# A Helical Minibinder on a Thermonuclease-Family Protein

## The starting design and how it sits

The target is a thermonuclease family protein from Alphaproteobacteria; enzymes of this family typically cut nucleic acids. The binder is a minibinder, a small protein of 79 residues built from helices. Every structure and every outcome below comes from a structure prediction model, and none has been tested at the bench.

Target sequence: MRHGKSTILSFIFISLSATFALSADAESDPDIVTGDADILDADVIKIGNQRVILWGVDAPERNQSCYKNGQRWGCADAAKRTLELLAGRGEVTCYLTGEPDPFNRRFGVCESGGDQINEEMVRRGMALAFEEQSTDYVDIQMEAIVEERGLWAVDVQFEPPWEFRRANTPGGYR

Starting binder sequence: MELTPLQRKLFDRYAAQLREHKASGAISGEMAITRLFIMSLANKIPAEDRERVARELASTPEERRFAEELLAYLRELEA

The two are predicted to dock like this:
């Protein structure tokens, strides 16, 4: 049972000087992380010591090649730069789910500057909706497809990232 | 499962775009079929819908063989 505002306000009013002391420890949520983001991959960010895999979406893998006009195109680099732009607008907040994987990463939905980063990656055609995790991004992906954005540009050829991992990565890790 | 009304509208629009791009020469028939395959895999497009559009896109015997190979692959993934 979570405590209400009156409990928090009581502690604040009763120990007003202690309000400054309890700001670091009192009401943290272990499933929410906030801070400046380091972008590790096209769908992985790091806030402090927490690595976050973007939930419900899947971006090109670092060693995955795309093709544009029949020529190799660094789609993973393009997707990573898009994530850098979105996360570079200021403070990033991620809402984490699940347990850490073997690499100490958790899945999360992240937001910055009034935008949901996971959604914007799909809207811009730089990540695919990953329906096995969430259906929230399916319609947005179909709109990105029709609008021929990013990976969905008419002259682009790519393999879905989960198919690439299945063929090229033992265990299918992202 | 069936597409929602919005998904069907968007899928039908995308299918029309593939036909137009092929007809204009912006993409080859093989490319149009490949894009349908990728879209169908990524969005779990129902088999009857993807088969209908694949066969509409496939104008030559070579394109028909290619389309049927990709459709068979999708059926295997869904099995």
């Amino acid at each position: 049972m979570r405590h209400g505002k009156s409990t928090i306000l009581s502690f604040i009013f009763i120990s007003l000087s202690a309000t400054f002391a309890l700001s670091a420890d009192a009401e943290s949520d272990p499933d929410i992380v906030t801070g400046d983001a380091d972008i590790l991959d096209a769908d992985v960010i790091k806030i402090g010591n927490q690595r976050v895999i973007l939930w419900g979406v899947d971006a090109p893998e670092r060693n995955q090649s795309c093709y544009k006009n029949g020529q190799r195109w660094g789609c993973a680099d393009a997707a990573k730069r898009t994530l850098e732009l979105l996360a570079g607008r200021g403070e990033v907040t991620c809402y984490l789910t699940g347990e850490p994987d073997p690499f100490n990463r958790r899945f999360g939905v992240c937001e910055s500057g009034g935008d949901q980063i996971n959604e914007e990656m799909v809207r811009r055609g730089m990540a695919l909706a990953f329906e096995e995790q969430s259906t929230d991004y399916v319609d947005i992906q179909m709109e990105a497809i029709v609008e021929e954005r990013g990976l969905w540009a008419v002259d682009v050829q790519f393999e879905p990232p989960w198919e690439f991992r299945r063929a090229n990565t033992p265990g299918g890790y992202r | 499962m069936e597409l929602t009304p919005l998904q069907r509208k968007l899928f039908d629009r995308y299918a029309a775009q593939l036909r137009e791009h092929k007809a204009s020469g912006a993409i080859s028939g093989e490319m149009a079929i490949t894009r349908l395959f990728i879209m169908s895999l990524a969005n779990k497009i129902p088999a009857e819908d993807r088969e209908r559009v694949a066969r509409e896109l496939a104008s030559t015997p070579e394109e028909r063989r290619f389309a049927e190979e990709l459709l068979a692959y999708l059926r295997e993934l869904e099995a």

The binder sits against a target surface made of a helix around Val138 to Val146, a stretch of loop from Glu148 to Pro160, and a second helical segment that includes Trp162, Glu163 and Arg166. The site mixes greasy side chains, such as Met142, Ile145 and Val146, with acidic ones, such as Asp139, Glu148 and Glu163.

Helix 1 of the binder runs along the first target helix. Its Leu10 packs against Met142, Glu143 and Val146, its Gln17 hydrogen-bonds to the backbone of Val146, and its His21 reaches Glu148 and Val154. Helix 2 covers the loop: the side chain of Arg35 hydrogen-bonds to the backbone of several loop residues, while Ile38 rests on Trp152 and Phe158. Near the end of that helix, Leu41 meets Pro160 and Glu163, and Asn43 hydrogen-bonds to Gln141. From helix 4, Tyr73 hydrogen-bonds to Glu163 and Arg166.

## Helix 4 and the end of helix 2

The first variant carries the mutation Phe66 to Leu, on helix 4 of the binder. Its predicted affinity rises, and it becomes the working design. Neither the old Phe nor the new Leu makes a steady contact with the target, so any direct effect probably lies within the binder itself. The one recorded gain is elsewhere, where the binder's Gln17 picks up a hydrogen bond to the target's Glu148. The contacts do not show how a change at position 66 would bring that about.

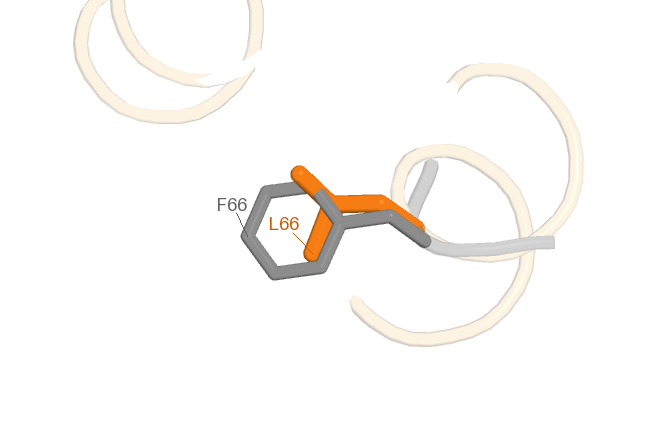
Close-up of Phe66 to Leu, with the old side chain in gray and the new one in orange; target residues are blue in these views, but none is close enough to be drawn here. Dashes in these pictures mark polar contacts in a single prediction; the text counts only contacts that most of the models share.

The next variant changes Asn43 to Ser, near the end of helix 2. It outperforms the working design in silico and replaces it. Asn43 hydrogen-bonds to the target's Gln141 and packs against Met142, and Ser43 does both as well. Serine is smaller but still polar, which may be why the hydrogen bond survives. What makes the variant better is not visible in the contacts, especially as Gln17 loses its hydrogen bond to Glu148 at the same time.

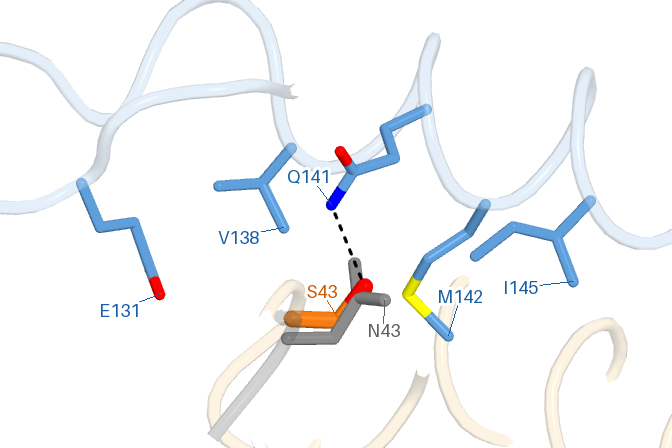
Close-up of Asn43 to Ser, with the target's Glu131, Val138, Gln141, Met142 and Ile145.

## Along helix 1

Leu10 to Tyr is tried in the middle of helix 1. This variant is expected to be a much weaker binder, so the working design stays as it is. Leu10 packs against the target's Met142, Glu143 and Val146, and Tyr10 is modelled against the same three residues. The list of contacts therefore does not explain the large drop. One possibility is that the bulkier, more polar tyrosine suits this largely greasy spot less well than leucine.

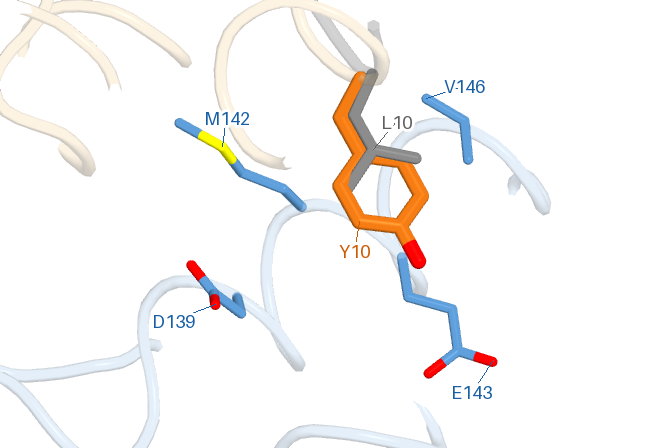
Close-up of Leu10 to Tyr, with the target's Asp139, Met142, Glu143 and Val146.

Further along the same helix, Gln17 to Leu is the next mutation. The variant is far less likely to bind, by the model, and is not kept. In the working design, the side chain of Gln17 hydrogen-bonds to the backbone of the target's Val146. With Leu17, the model no longer settles on a reliable placement for the binder, so there are no new contacts to read. Leucine is close to glutamine in size but cannot form hydrogen bonds through its side chain, and that loss is a likely reason.

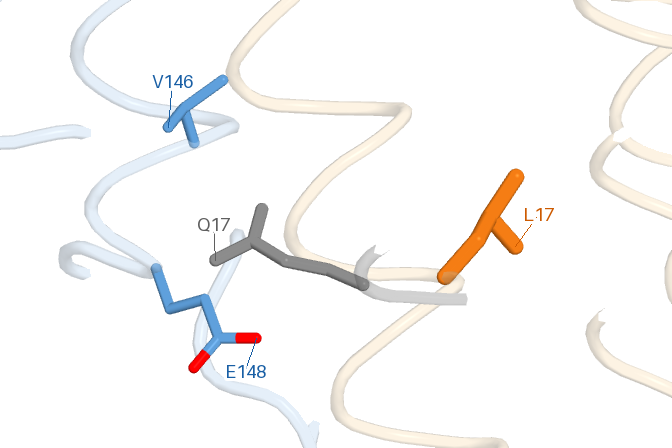
Close-up of Gln17 to Leu, laid onto the earlier design's pose, with the target's Val146 and Glu148.

His21 to Asp follows, near the target's Glu148. The variant underperforms badly in silico, and the working design is unchanged. His21 does two jobs, hydrogen-bonding to Glu148 and packing against Val154. Asp21 leaves the model without a trustworthy pose. Aspartate is smaller than histidine and carries the same negative charge as Glu148, so it is probably poorly equipped for either job.

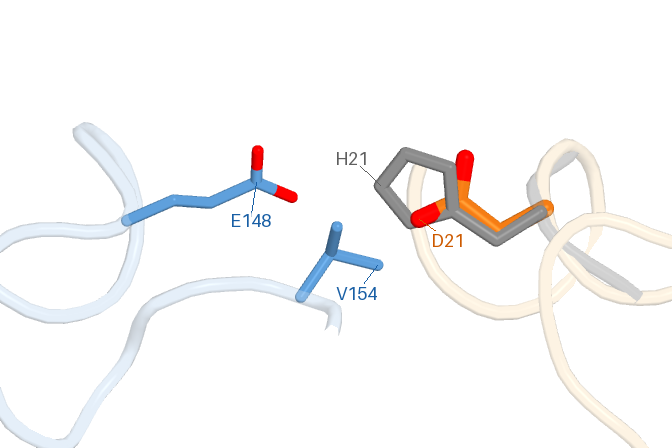
Close-up of His21 to Asp, laid onto the earlier design's pose, with the target's Glu148 and Val154.

## Helix 2 and the loop that follows it

Arg35 to Gln alters the helix 2 residue that faces the target's loop. Predicted affinity falls steeply, and the mutation is dropped. The side chain of Arg35 hydrogen-bonds to the backbone of Trp152, Ala153, Val154 and Val156, and also packs against Val154. Once glutamine takes its place, the predicted complex is no longer well defined. Glutamine can still hydrogen-bond, but it is shorter and uncharged, and may be unable to serve so many partners.

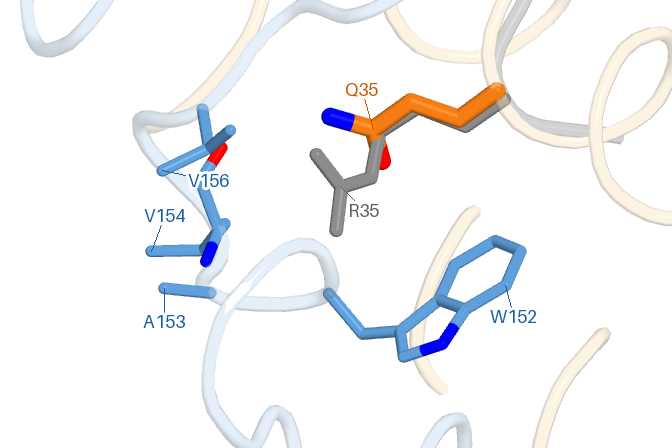
Close-up of Arg35 to Gln, laid onto the earlier design's pose, with the target's Trp152, Ala153, Val154 and Val156.

In the loop after helix 2, Lys44 to Ile is tested. This variant is predicted to bind far worse, and the working design carries on without it. Lys44 packs against the target's Glu131, whereas Ile44 makes only a marginal contact with Glu148. The neighboring Ser43 also loses its packing against Met142. A positively charged side chain suits an acidic neighbor such as Glu131, and isoleucine offers no charge, which may account for part of the fall.

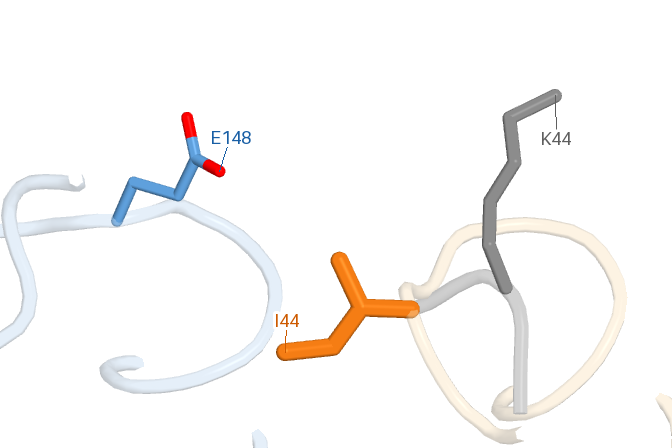
Close-up of Lys44 to Ile, with the old binder laid onto the new pose and the target's Glu148 shown.

Back on helix 2, Ile38 to Trp puts a large aromatic side chain over the target's loop. The model rates the variant about level with the working design, which therefore stays in place. Ile38 packs against Trp152, Phe158 and Pro160. Trp38 keeps Pro160, adds packing against Glu159 and Glu163, and hydrogen-bonds to the backbone of Phe158, but its packing against Trp152 and Phe158 is gone. Gln17 also regains its hydrogen bond to Glu148. Gains and losses seem roughly to cancel.

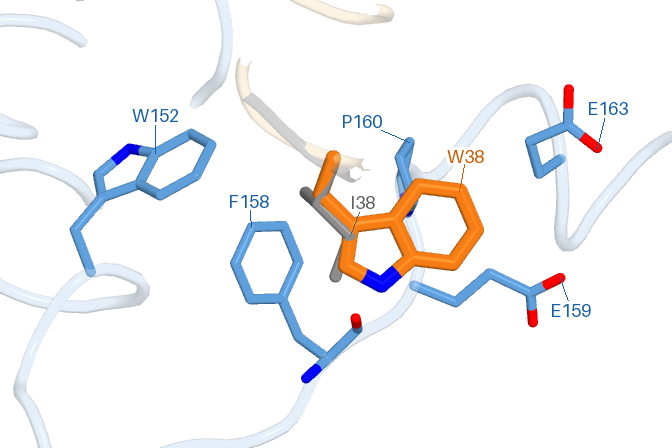
Close-up of Ile38 to Trp, with the target's Trp152, Phe158, Glu159, Pro160 and Glu163.

Arg35 is changed again, this time to Leu. The variant is expected to be a far weaker binder and is set aside. As with glutamine, the model finds no dependable placement. Leucine has neither arginine's charge nor any way to hydrogen-bond through its side chain, so the links to the loop's backbone cannot be replaced.

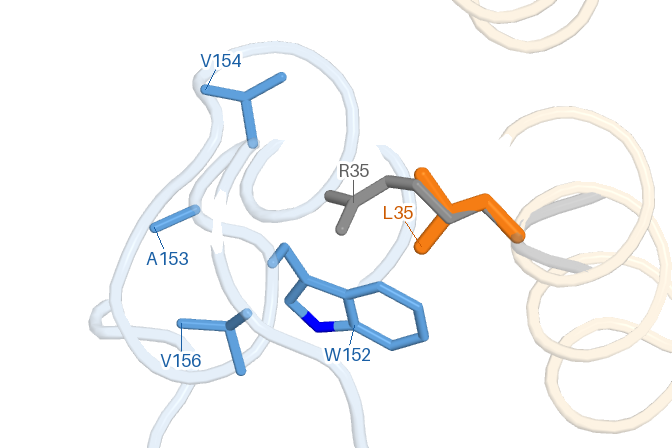
Close-up of Arg35 to Leu, laid onto the earlier design's pose, with the target's Trp152, Ala153, Val154 and Val156.

## The tyrosine on helix 4

Tyr73 to Phe removes a single hydroxyl group. Even so, the variant is much less likely to bind, by the model, and the working design stands. Tyr73 hydrogen-bonds to the target's Glu163. Phe73 cannot, and is modelled instead against the greasy Met142, Ile145 and Val146. Helix 1 loses ground too: Leu6 no longer packs against Asp139, nor Leu10 against Glu143 and Val146. The missing hydroxyl appears to matter well beyond its own contact.

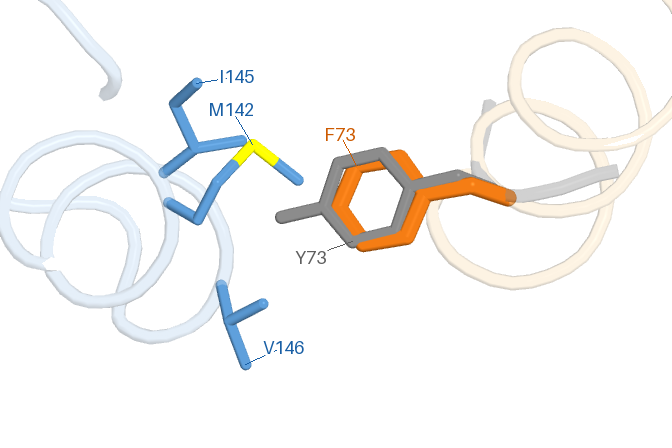
Close-up of Tyr73 to Phe, with the old binder laid onto the new pose and the target's Met142, Ile145 and Val146.

## Charge on helices 2 and 1

Arg35 to Glu reverses the charge at the position facing the loop. In silico the variant falls far short of the working design, which is retained. The hydrogen bonds to the loop's backbone again have no confident replacement. Glutamine, leucine and glutamate differ widely, but none has arginine's long, positively charged side chain, and that shared lack is the simplest explanation for all three results.

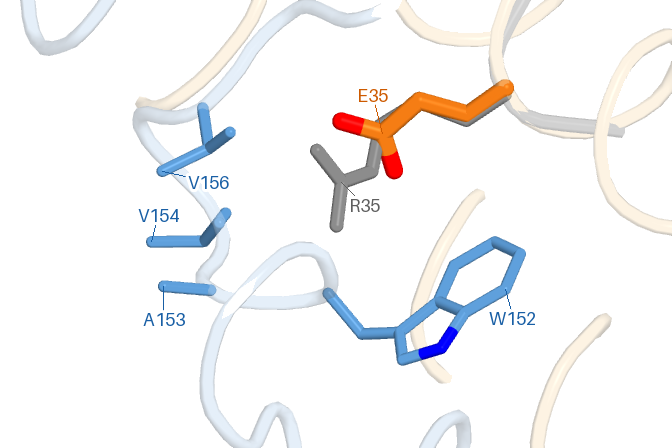
Close-up of Arg35 to Glu, laid onto the earlier design's pose, with the target's Trp152, Ala153, Val154 and Val156.

His21 to Lys places a positive charge near the target's Glu148. Predicted affinity drops sharply, and the mutation is not carried forward. On charge alone, lysine might look like a good partner for glutamate, yet the model loses its confident pose here as it does with aspartate. Attraction to Glu148 is evidently not enough; perhaps the position needs histidine's ring, which both hydrogen-bonds to Glu148 and packs against Val154.

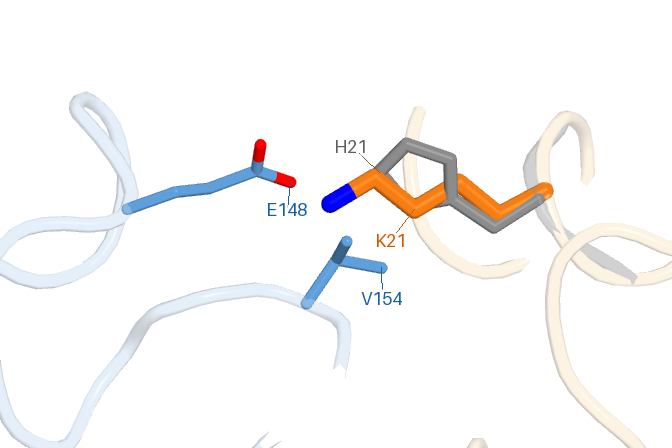
Close-up of His21 to Lys, laid onto the earlier design's pose, with the target's Glu148 and Val154.

## The tight side of helix 2

Ala42 to Phe swaps a very small side chain for a large one. The variant is predicted to bind much worse, leaving the working design as before. Ala42 packs against the target's Trp152, and its backbone hydrogen-bonds to Gln141. With Phe42, no reliable pose remains. The likely reason is size, since a bulky ring may not fit where alanine sits close to the target.

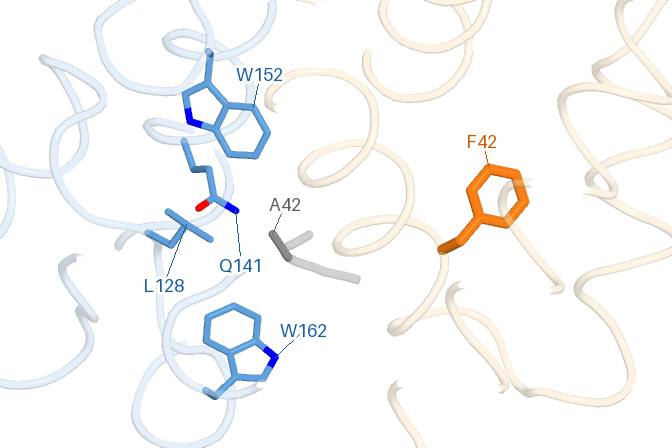
Close-up of Ala42 to Phe, laid onto the earlier design's pose, with the target's Leu128, Gln141, Trp152 and Trp162.

Ile38 to Phe tries a second aromatic residue over the loop. This one is expected to be a weaker binder, though the drop is not among the large ones, and it is not adopted. Phe38 keeps the packing against Phe158 and Pro160 and adds Glu159, but loses Trp152. Trp38 loses Trp152 as well, yet it gains a hydrogen bond that phenylalanine cannot make, which may be why it holds level.

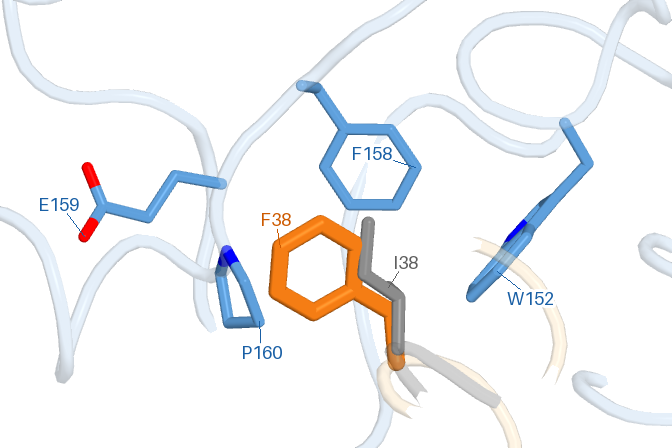
Close-up of Ile38 to Phe, with the target's Trp152, Phe158, Glu159 and Pro160.

## Glutamine positions on helices 1 and 2

Gln17 to Phe returns to the middle of helix 1. The variant does far worse by prediction, and the working design is kept. The hydrogen bond to the backbone of Val146 has no confident substitute, just as with leucine. The two replacements differ in shape, but neither can hydrogen-bond through its side chain.

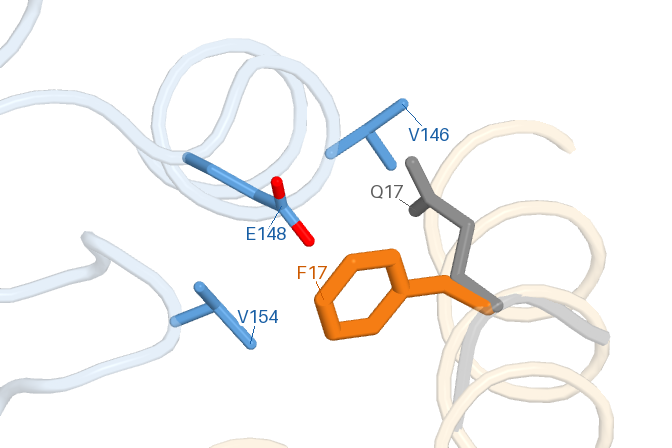
Close-up of Gln17 to Phe, laid onto the earlier design's pose, with the target's Val146, Glu148 and Val154.

Leu41 to Gln exchanges a greasy side chain for a polar one near the end of helix 2. The model expects a stronger binder, and the variant becomes the working design. Leu41 packs against the target's Pro160. Gln41 gives that up, but hydrogen-bonds to Trp162 and Glu163 and packs against Trp162. Gln17 also regains its hydrogen bond to Glu148. A polar side chain plausibly suits this mixed patch better than leucine does.

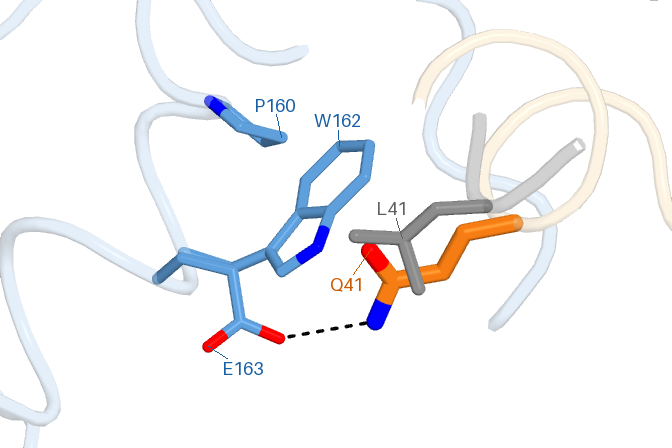
Close-up of Leu41 to Gln, with the target's Pro160, Trp162 and Glu163.

## The final design and what this target wants

The best design overall carries Phe66 to Leu, Asn43 to Ser and Leu41 to Gln, and its predicted affinity is far above that of the starting design.

Final binder sequence: MELTPLQRKLFDRYAAQLREHKASGAISGEMAITRLFIMSQASKIPAEDRERVARELASTPEERRLAEELLAYLRELEA

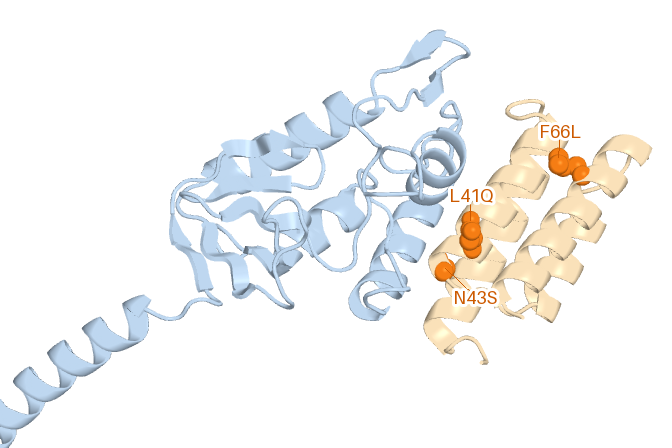
The whole final complex, with the target in pale blue, the binder in pale orange, and the side chains that differ from the start as orange spheres.

The predictions favor a binder that meets this target's exposed backbone and acidic side chains with well-placed polar groups, while keeping compact greasy contacts between them. Position 35 wants arginine, and position 17 wants a side chain that can hydrogen-bond, as glutamine does. Position 21 favors histidine over either charge tried, and position 73 favors tyrosine with its hydroxyl. Lysine at 44 beats the one greasy replacement tested.

Among the packing positions, leucine at 10 is preferred to tyrosine, and alanine at 42 to phenylalanine. Isoleucine at 38 is preferred to phenylalanine but only matches tryptophan. Polar residues suit the end of helix 2, with glutamine at 41 and serine at 43, although the contacts do not explain the advantage of serine, or that of leucine at 66. What to avoid, by these predictions, is greasy side chains where hydrogen bonds are made, added bulk at 42, and the assumption that an opposite charge alone will satisfy Glu148.